Scientist: One glutamate on a target helix stands out, because both the backbone and a side chain of the nanobody's CDR2 hydrogen-bond to it. The target is a LuxR family two-component transcriptional regulator, possibly just one domain of it.

The target sequence is: MRNKEHYALKQRHMSLTPREHEVLTLAISGMLNKQIAAELGVSEITVKVHRRRVMEKMQVRSVAELVRAVERLTNSQPAE

The starting nanobody is: EVQLVESGGGLVQAGGSLRLSCVASGITISNSVLAWYRQPPGNERDWVATIGIRGTYYADSVKGRFTVSRDNAKNTLYLQMNSLEPEDTATYYCWDVPRLIWGQGTLVTVSS

Modelled complex:
């Protein structure tokens, strides 16, 4: 993987707030907004706002893309 | 050195039950977010169930039929699958979500 692409991805991930990071983790586990809200103890509306911000900051359009992006960041190897 | 190993897959008739196991090594699963995904033949991976800190969560297609659980003493995640249908045929994967570690998968085939 190219260092410049990895660095840019890392910067996008670092731009997430702590709550956005929690929402990211639960979203990539497959959970729906209502389920994430129950797990975090917040409103579904709060989750929808954070999830939208996560998708915008990470520059992805789907959970599948989000999973792939985070896998590239976390283990430094392409997801298969 | 962290590994997740699934087992318990096999051939089962429609209406039957099967329990999958996912044994973790190199990590302790007691406070992690763990998920089951499945990949039907020729299709992408679909979410099945997640066990978090506060509860368990299921895809609509399996709710009421599947139960996810963990046994902290055995460091093992389980998926109890009841009332199996041919559409449940897939390779099932466990996933440690924070560490992004997948198991190798275990094949479940449901015949009519």
């Amino acid at each position: 993987m190219r260092n410049k692409e990895h660095y840019a991805l890392k910067q996008r991930h670092m731009s997430l707030t702590p709550r956005e990071h929690e929402v990211l983790t639960l979203a990539i586990s497959g959970m729906l907004n209502k389920q994430i809200a129950a797990e975090l103890g917040v409103s579904e509306i709060t989750v929808k706002v954070h999830r939208r911000r996560v998708m915008e900051k990470m520059q992805v359009r789907s959970v599948a893309e989000l999973v792939r992006a985070v896998e590239r960041l976390t283990n430094s190897q392409p997801a298969e | 050195e962290v590994q997740l190993v699934e087992s318990g897959g096999g051939l089962v008739q429609a209406g039957g039950s099967l329990r999958l196991s996912c044994v973790a090594s190199g990590i302790t699963i007691s406070n992690s977010v763990l998920a089951w995904y499945r990949q039907p033949p020729g299709n992408e991976r679909d979410w099945v169930a997640t066990i978090g800190i506060r509860g368990t969560y299921y895809a609509d297609s399996v709710k009421g039929r599947f139960t996810v659980s963990r046994d902290n003493a055995k460091n093992t995640l389980y998926l109890q699958m009841n009332s199996l249908e041919p559409e449940d045929t897939a390779t099932y994967y466990c996933w440690d979500v924070p560490r992004l570690i997948w198991g190798q998968g275990t094949l479940v085939t449901v015949s009519s």

What does the rest of the site look like?

Colleague: That glutamate is Glu39, numbering each chain sequentially rather than by an antibody scheme. The binder's framework lies against target Ile28 through Met31, while its CDR3 reaches Thr25, Val67, Val70 and Thr74. All the structures and outcomes we discuss are computed: likely, but unverified by measurement.

Scientist: Each trial changes the binder's best design so far, the baseline. Say whether Y57T, in CDR2, raises binding.

Colleague: It doesn't; it lowers predicted binding. Binder Tyr57 rests against target Met31, Gln35 and Glu39, and hydrogen-bonds to Glu39. With threonine there is no reliable pose. It keeps a hydroxyl, but is probably too short to cover that surface or reach the glutamate.

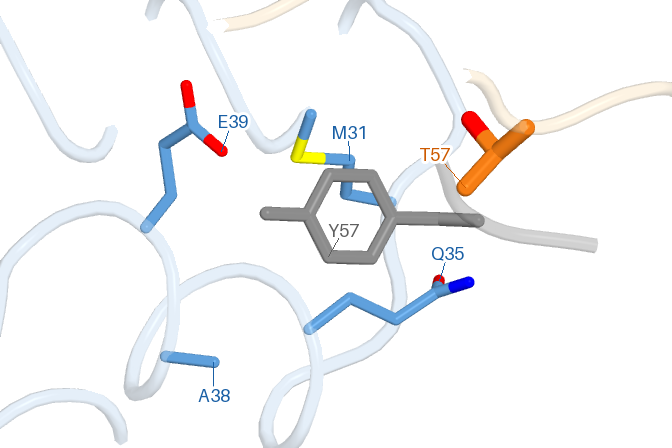
Y57T near target Met31, Gln35, Ala38 and Glu39, with the old side chain gray, the new one orange and target residues blue. Dashes in these pictures mark polar contacts in a single prediction; the text goes by what most predictions agree on, which may be fewer bonds.

Scientist: Any binding penalty from Y57E?

Colleague: Yes, a predicted penalty. The ring that covers target Met31 is gone, and the complex becomes uncertain. A carboxylate in place of the hydrogen-bond donor would also be expected to repel target Glu39.

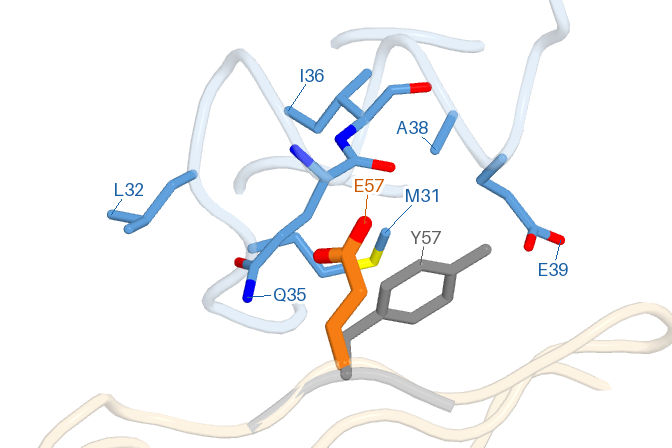
Y57E laid onto the earlier design's pose, near target Met31, Gln35 and Glu39.

Scientist: Does L100E, in CDR3, tend to improve or spoil binding?

Colleague: It tends to spoil it in the predictions. Binder Leu100 lies against target Val70 and Thr74, whereas the glutamate variant has no dependable placement. A negative charge may be unwelcome beside that valine and close to target Glu71.

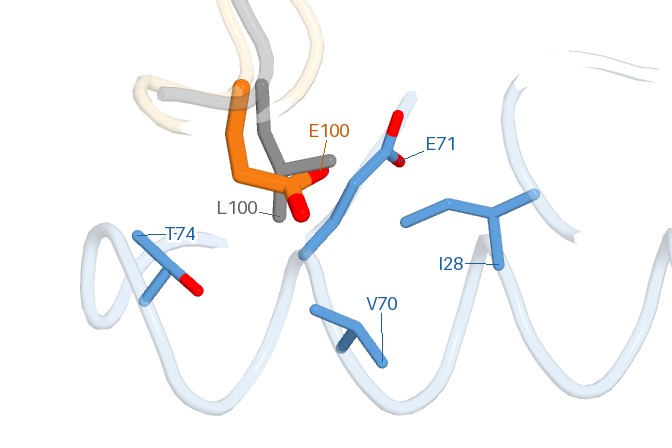
L100E laid onto the earlier design's pose, near target Val70, Glu71 and Thr74.

Scientist: Which direction does binding move with Y57F and R99I together?

Colleague: Downward, as modelled. Phenylalanine keeps the ring but lacks the hydroxyl for bonding to target Glu39. Binder Arg99, in CDR3, only grazes target Thr74. With no trustworthy pose for the pair, I suspect the missing hydroxyl, but either change could be responsible.

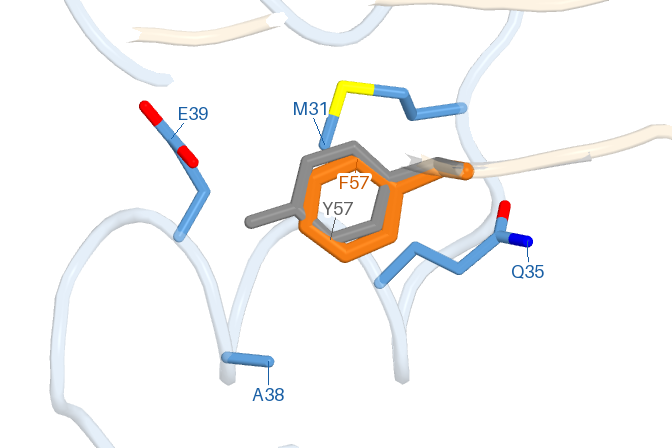
Y57F laid onto the earlier design's pose, near target Met31, Gln35 and Glu39.

Scientist: Compare the variant carrying R54K and P98T with the baseline. Which binds more tightly?

Colleague: The variant is predicted to, so both changes carry forward. In CDR2, Lys54 stays against target Glu39 and keeps its own backbone hydrogen bond to it, but loses the bond Arg54 makes to that residue's backbone. In CDR3, Pro98 sits against target Thr25, which Thr98 merely brushes. These thinner contacts don't explain the gain, and neither change can take the credit alone.

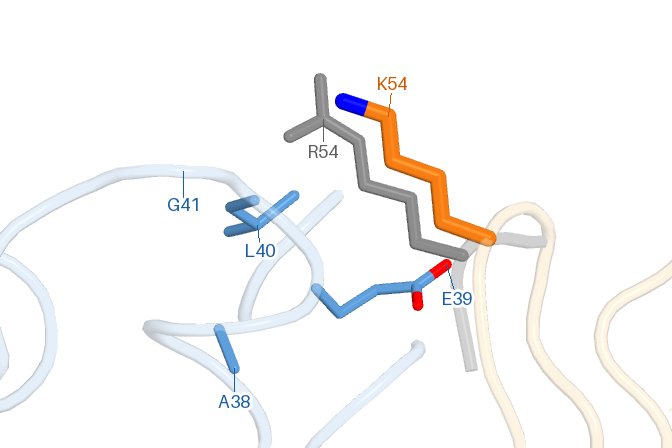
R54K near target Ala38, Glu39, Leu40 and Gly41.

Scientist: Say whether G52N, in CDR2, raises binding.

Colleague: It doesn't; predicted binding falls sharply. Binder Gly52 makes only glancing contact with target Glu39, yet asparagine leaves the binder without a convincing position. Glycine may provide the room or backbone shape that lets the following residues reach Glu39.

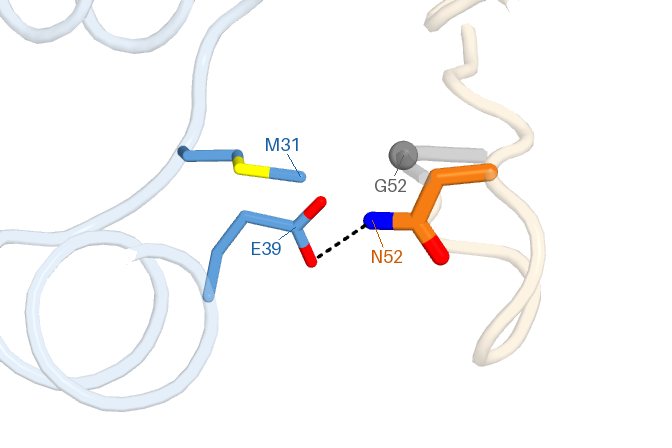
G52N near target Met31 and Glu39.

Scientist: Any binding penalty from V33Q, in CDR1?

Colleague: Yes, a large computed penalty. In the baseline, Val33 nestles against target Thr25 and Leu26; with glutamine the pose is unresolved. A longer, polar side chain probably fits poorly where a compact, nonpolar one meets leucine.

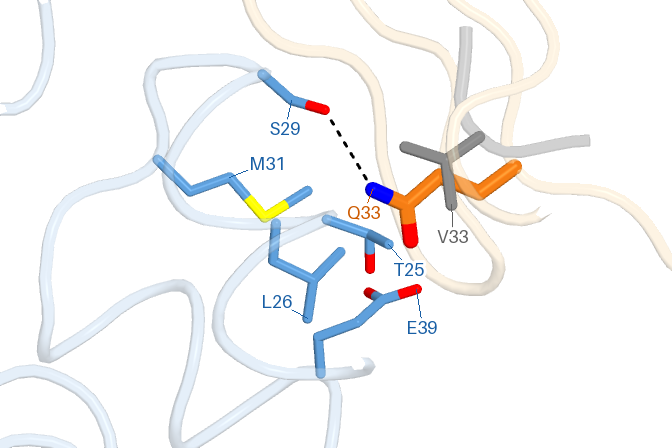
V33Q near target Thr25, Leu26 and Ser29.

Scientist: Does V97Y, in CDR3, tend to improve or spoil binding?

Colleague: It tends to spoil it badly, by prediction. Binder Val97 fits among target Thr25, Ile28 and Ser29. Tyrosine yields no credible arrangement, plausibly because its ring is too large for that space.

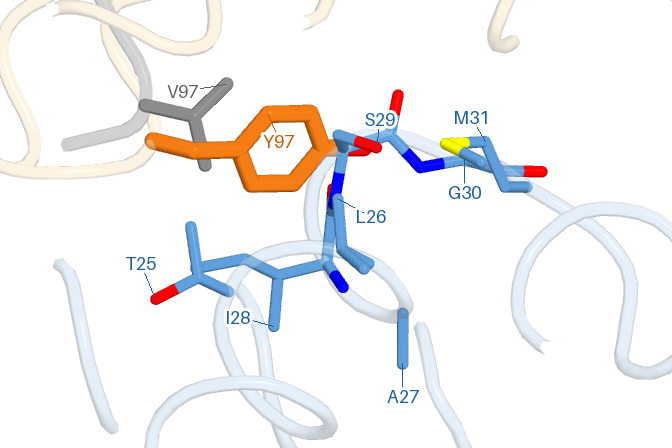
V97Y laid onto the earlier design's pose, near target Thr25, Ile28 and Ser29.

Scientist: Which direction does binding move with I53K, in CDR2?

Colleague: Nowhere; predicted binding stays about flat, and the baseline keeps Ile53. Both residues hydrogen-bond to target Glu39 through their backbone, which may explain the tolerance. The lysine forms no salt bridge. Elsewhere, a hydrogen bond from binder Trp102 to target Glu71 disappears without an evident net cost.

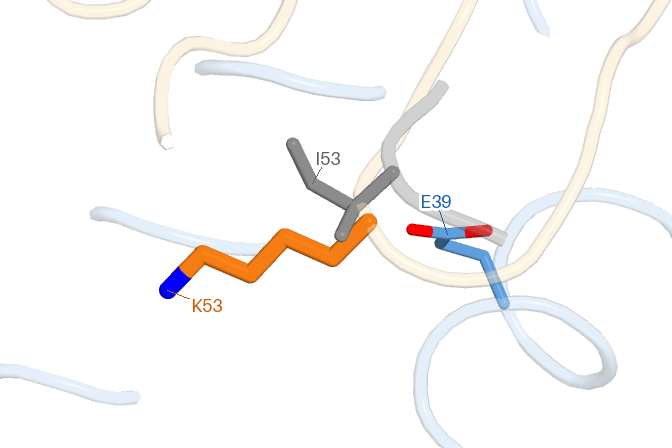
I53K near target Glu39.

Scientist: Compare the variant carrying G52E and G55K with the baseline. Which binds more tightly?

Colleague: The baseline does, by a wide predicted margin. Binder Gly52 skims target Glu39, and Gly55 bonds to it through the backbone. Replacing both leaves no well-defined complex. Long side chains could distort this CDR2 turn, and Glu52 could repel Glu39, but the trial cannot separate the two changes.

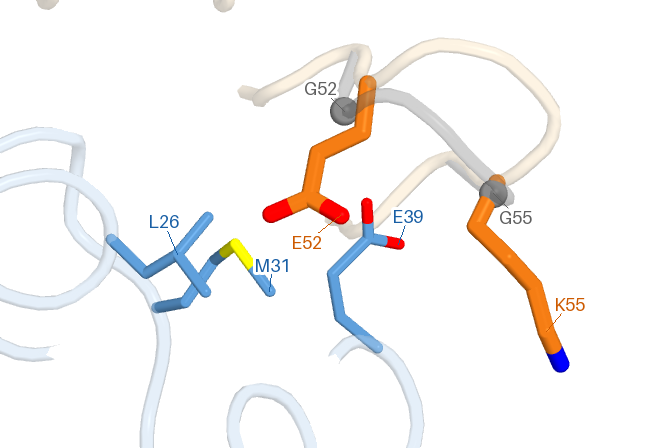
G52E and G55K laid onto the earlier design's pose, near target Leu26, Met31 and Glu39.

Scientist: Say whether G55H raises binding.

Colleague: It doesn't; it greatly lowers modelled binding. Histidine could in principle make the same backbone bond to target Glu39, but no reliable pose emerges. My inference is that the turn needs a backbone shape that glycine adopts easily and other residues resist.

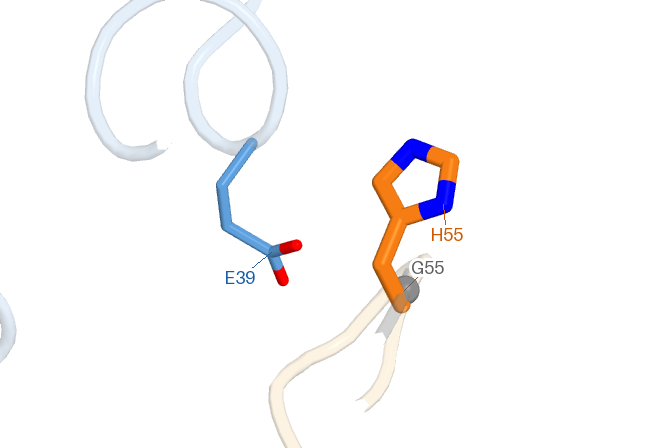
G55H near target Glu39.

Scientist: Any binding penalty from T50S, in CDR2?

Colleague: None; it's a predicted bonus, and Ser50 joins the baseline. Thr50 hydrogen-bonds to both the backbone and side chain of target Ser29 and also touches Met31. Serine still lies against Ser29 and keeps the backbone bond, but gives up the side-chain bond and Met31.

Other contacts shift too. Binder Lys54 gains a hydrogen bond to the backbone of target Ala38, and binder Trp95 reaches target Val70. Meanwhile, binder Tyr37 and Val97 come away from target Ser29, and binder Trp47 from target Met31. Removing a methyl group may let the nanobody settle a little differently.

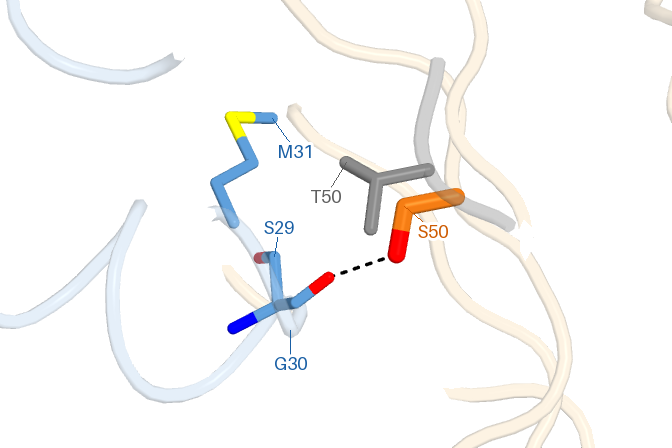
T50S near target Ser29, Gly30 and Met31.

Scientist: Does Y57L tend to improve or spoil binding?

Colleague: It tends to spoil predicted binding severely. Tyr57 still spans target Met31, Gln35 and Glu39 in this baseline, while the leucine variant cannot be placed with confidence. Leucine offers nonpolar bulk but no flat ring or hydrogen-bond donor, so bulk alone seems insufficient.

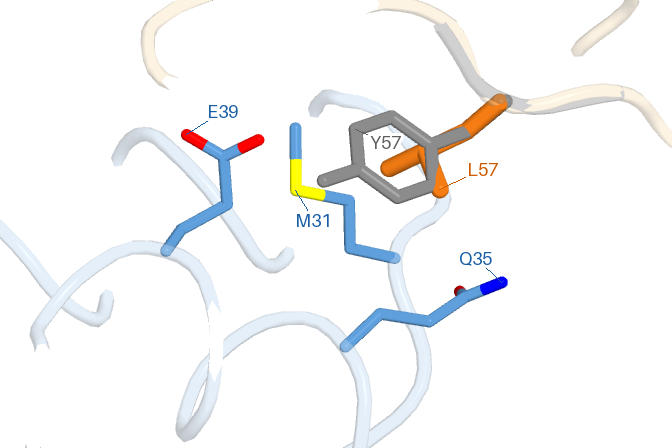
Y57L laid onto the earlier design's pose, near target Met31, Gln35 and Glu39.

Scientist: Which direction does binding move with Y57N?

Colleague: Steeply downward in the prediction. Asparagine can donate a hydrogen bond, but probably lacks the reach to target Glu39 and the surface to cover Met31. Again the pose is uncertain. Together, the variants here suggest that tyrosine's ring and hydroxyl work as a unit.

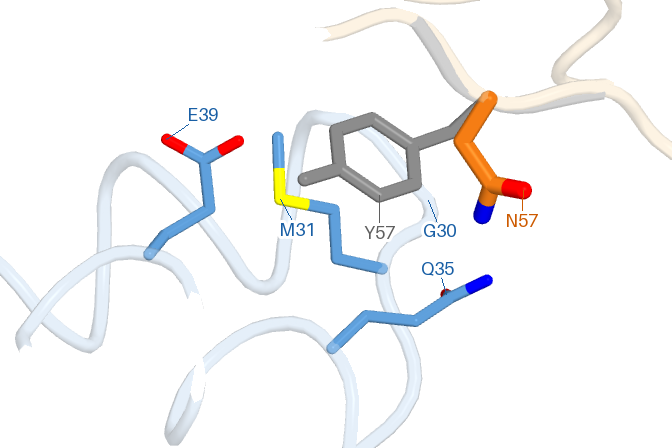
Y57N laid onto the earlier design's pose, near target Met31, Gln35 and Glu39.

Scientist: Compare the L100N variant with the baseline. Which binds more tightly?

Colleague: The L100N variant, by a large computed margin, so it becomes the baseline. Leucine simply rests on target Val70 and Thr74. Asparagine keeps the Thr74 contact and trades packing on Val70 for a hydrogen bond to its backbone. The neutral amide probably donates to the carbonyl there, which neither leucine nor the charged glutamate tried earlier can do.

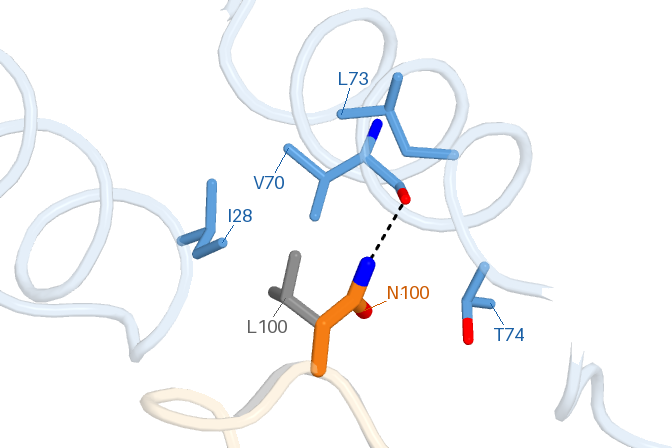
L100N near target Val70, Leu73 and Thr74.

Scientist: Say whether I53V together with N100F raises binding.

Colleague: It doesn't; the pair lowers predicted binding markedly. Binder Val53 preserves the backbone bond to target Glu39. Phe100 lies against target Leu24, Val70 and Thr74, but loses the hydrogen bond to Val70's backbone. That loss is the likelier cause, since position 53 tolerates lysine, though neither change is isolated. The added nonpolar contact does not rescue the pair.

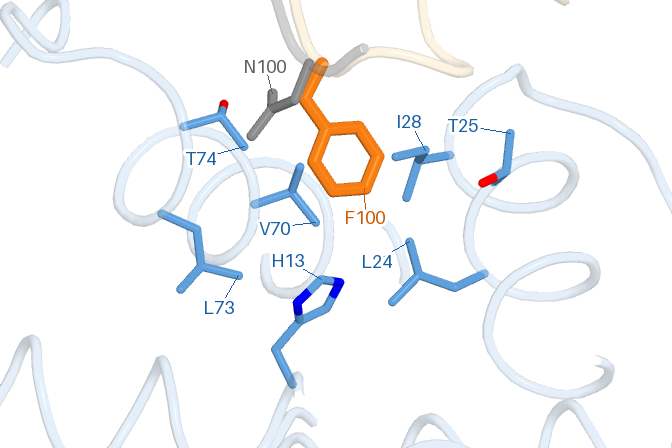
N100F near target Leu24, Val70 and Thr74.

Scientist: Which design comes out best overall?

Colleague: The one carrying T50S, R54K, P98T and L100N. Its predicted binding is far better than the starting design's, and its modelled interface is confident.

Its sequence is: EVQLVESGGGLVQAGGSLRLSCVASGITISNSVLAWYRQPPGNERDWVASIGIKGTYYADSVKGRFTVSRDNAKNTLYLQMNSLEPEDTATYYCWDVTRNIWGQGTLVTVSS

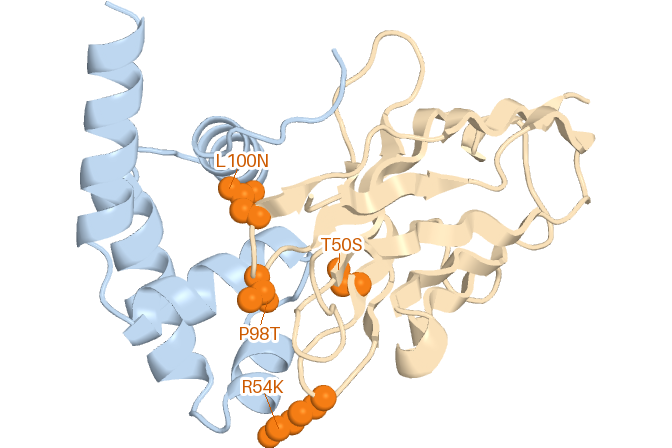
The whole final complex, with the target pale blue, the binder pale orange and the side chains that differ from the start as orange spheres.

Scientist: What does this target want from a binder?

Colleague: Around target Glu39, the predictions favor a CDR2 turn that bonds through the backbone of positions 53 to 55, with glycines at 52 and 55. They favor tyrosine at 57, covering target Met31 and Gln35 while bonding to Glu39. Lys54 and Thr98 are favored as a pair.

Along target Thr25 to Ser29, they favor small side chains: nonpolar valines at binder positions 33 and 97, and serine at 50 for a hydrogen bond to the target backbone. At 100, they favor a neutral amide that can bond to the backbone of target Val70.

The final model also has binder Trp95 against target Ile28, Val67 and Val70, and framework Tyr37 and Trp47 bonding to the backbone of target Ile28 and Ser29, respectively. Binder Glu44 forms a salt bridge with target Arg68, and binder Arg45 with target Glu71. No trial changes those positions, so their importance is untested.

The predictions argue against replacing Tyr57 or either of those glycines, putting a long polar residue at 33 or a large ring at 97, and trading the amide at 100 for a negative charge or a purely nonpolar side chain.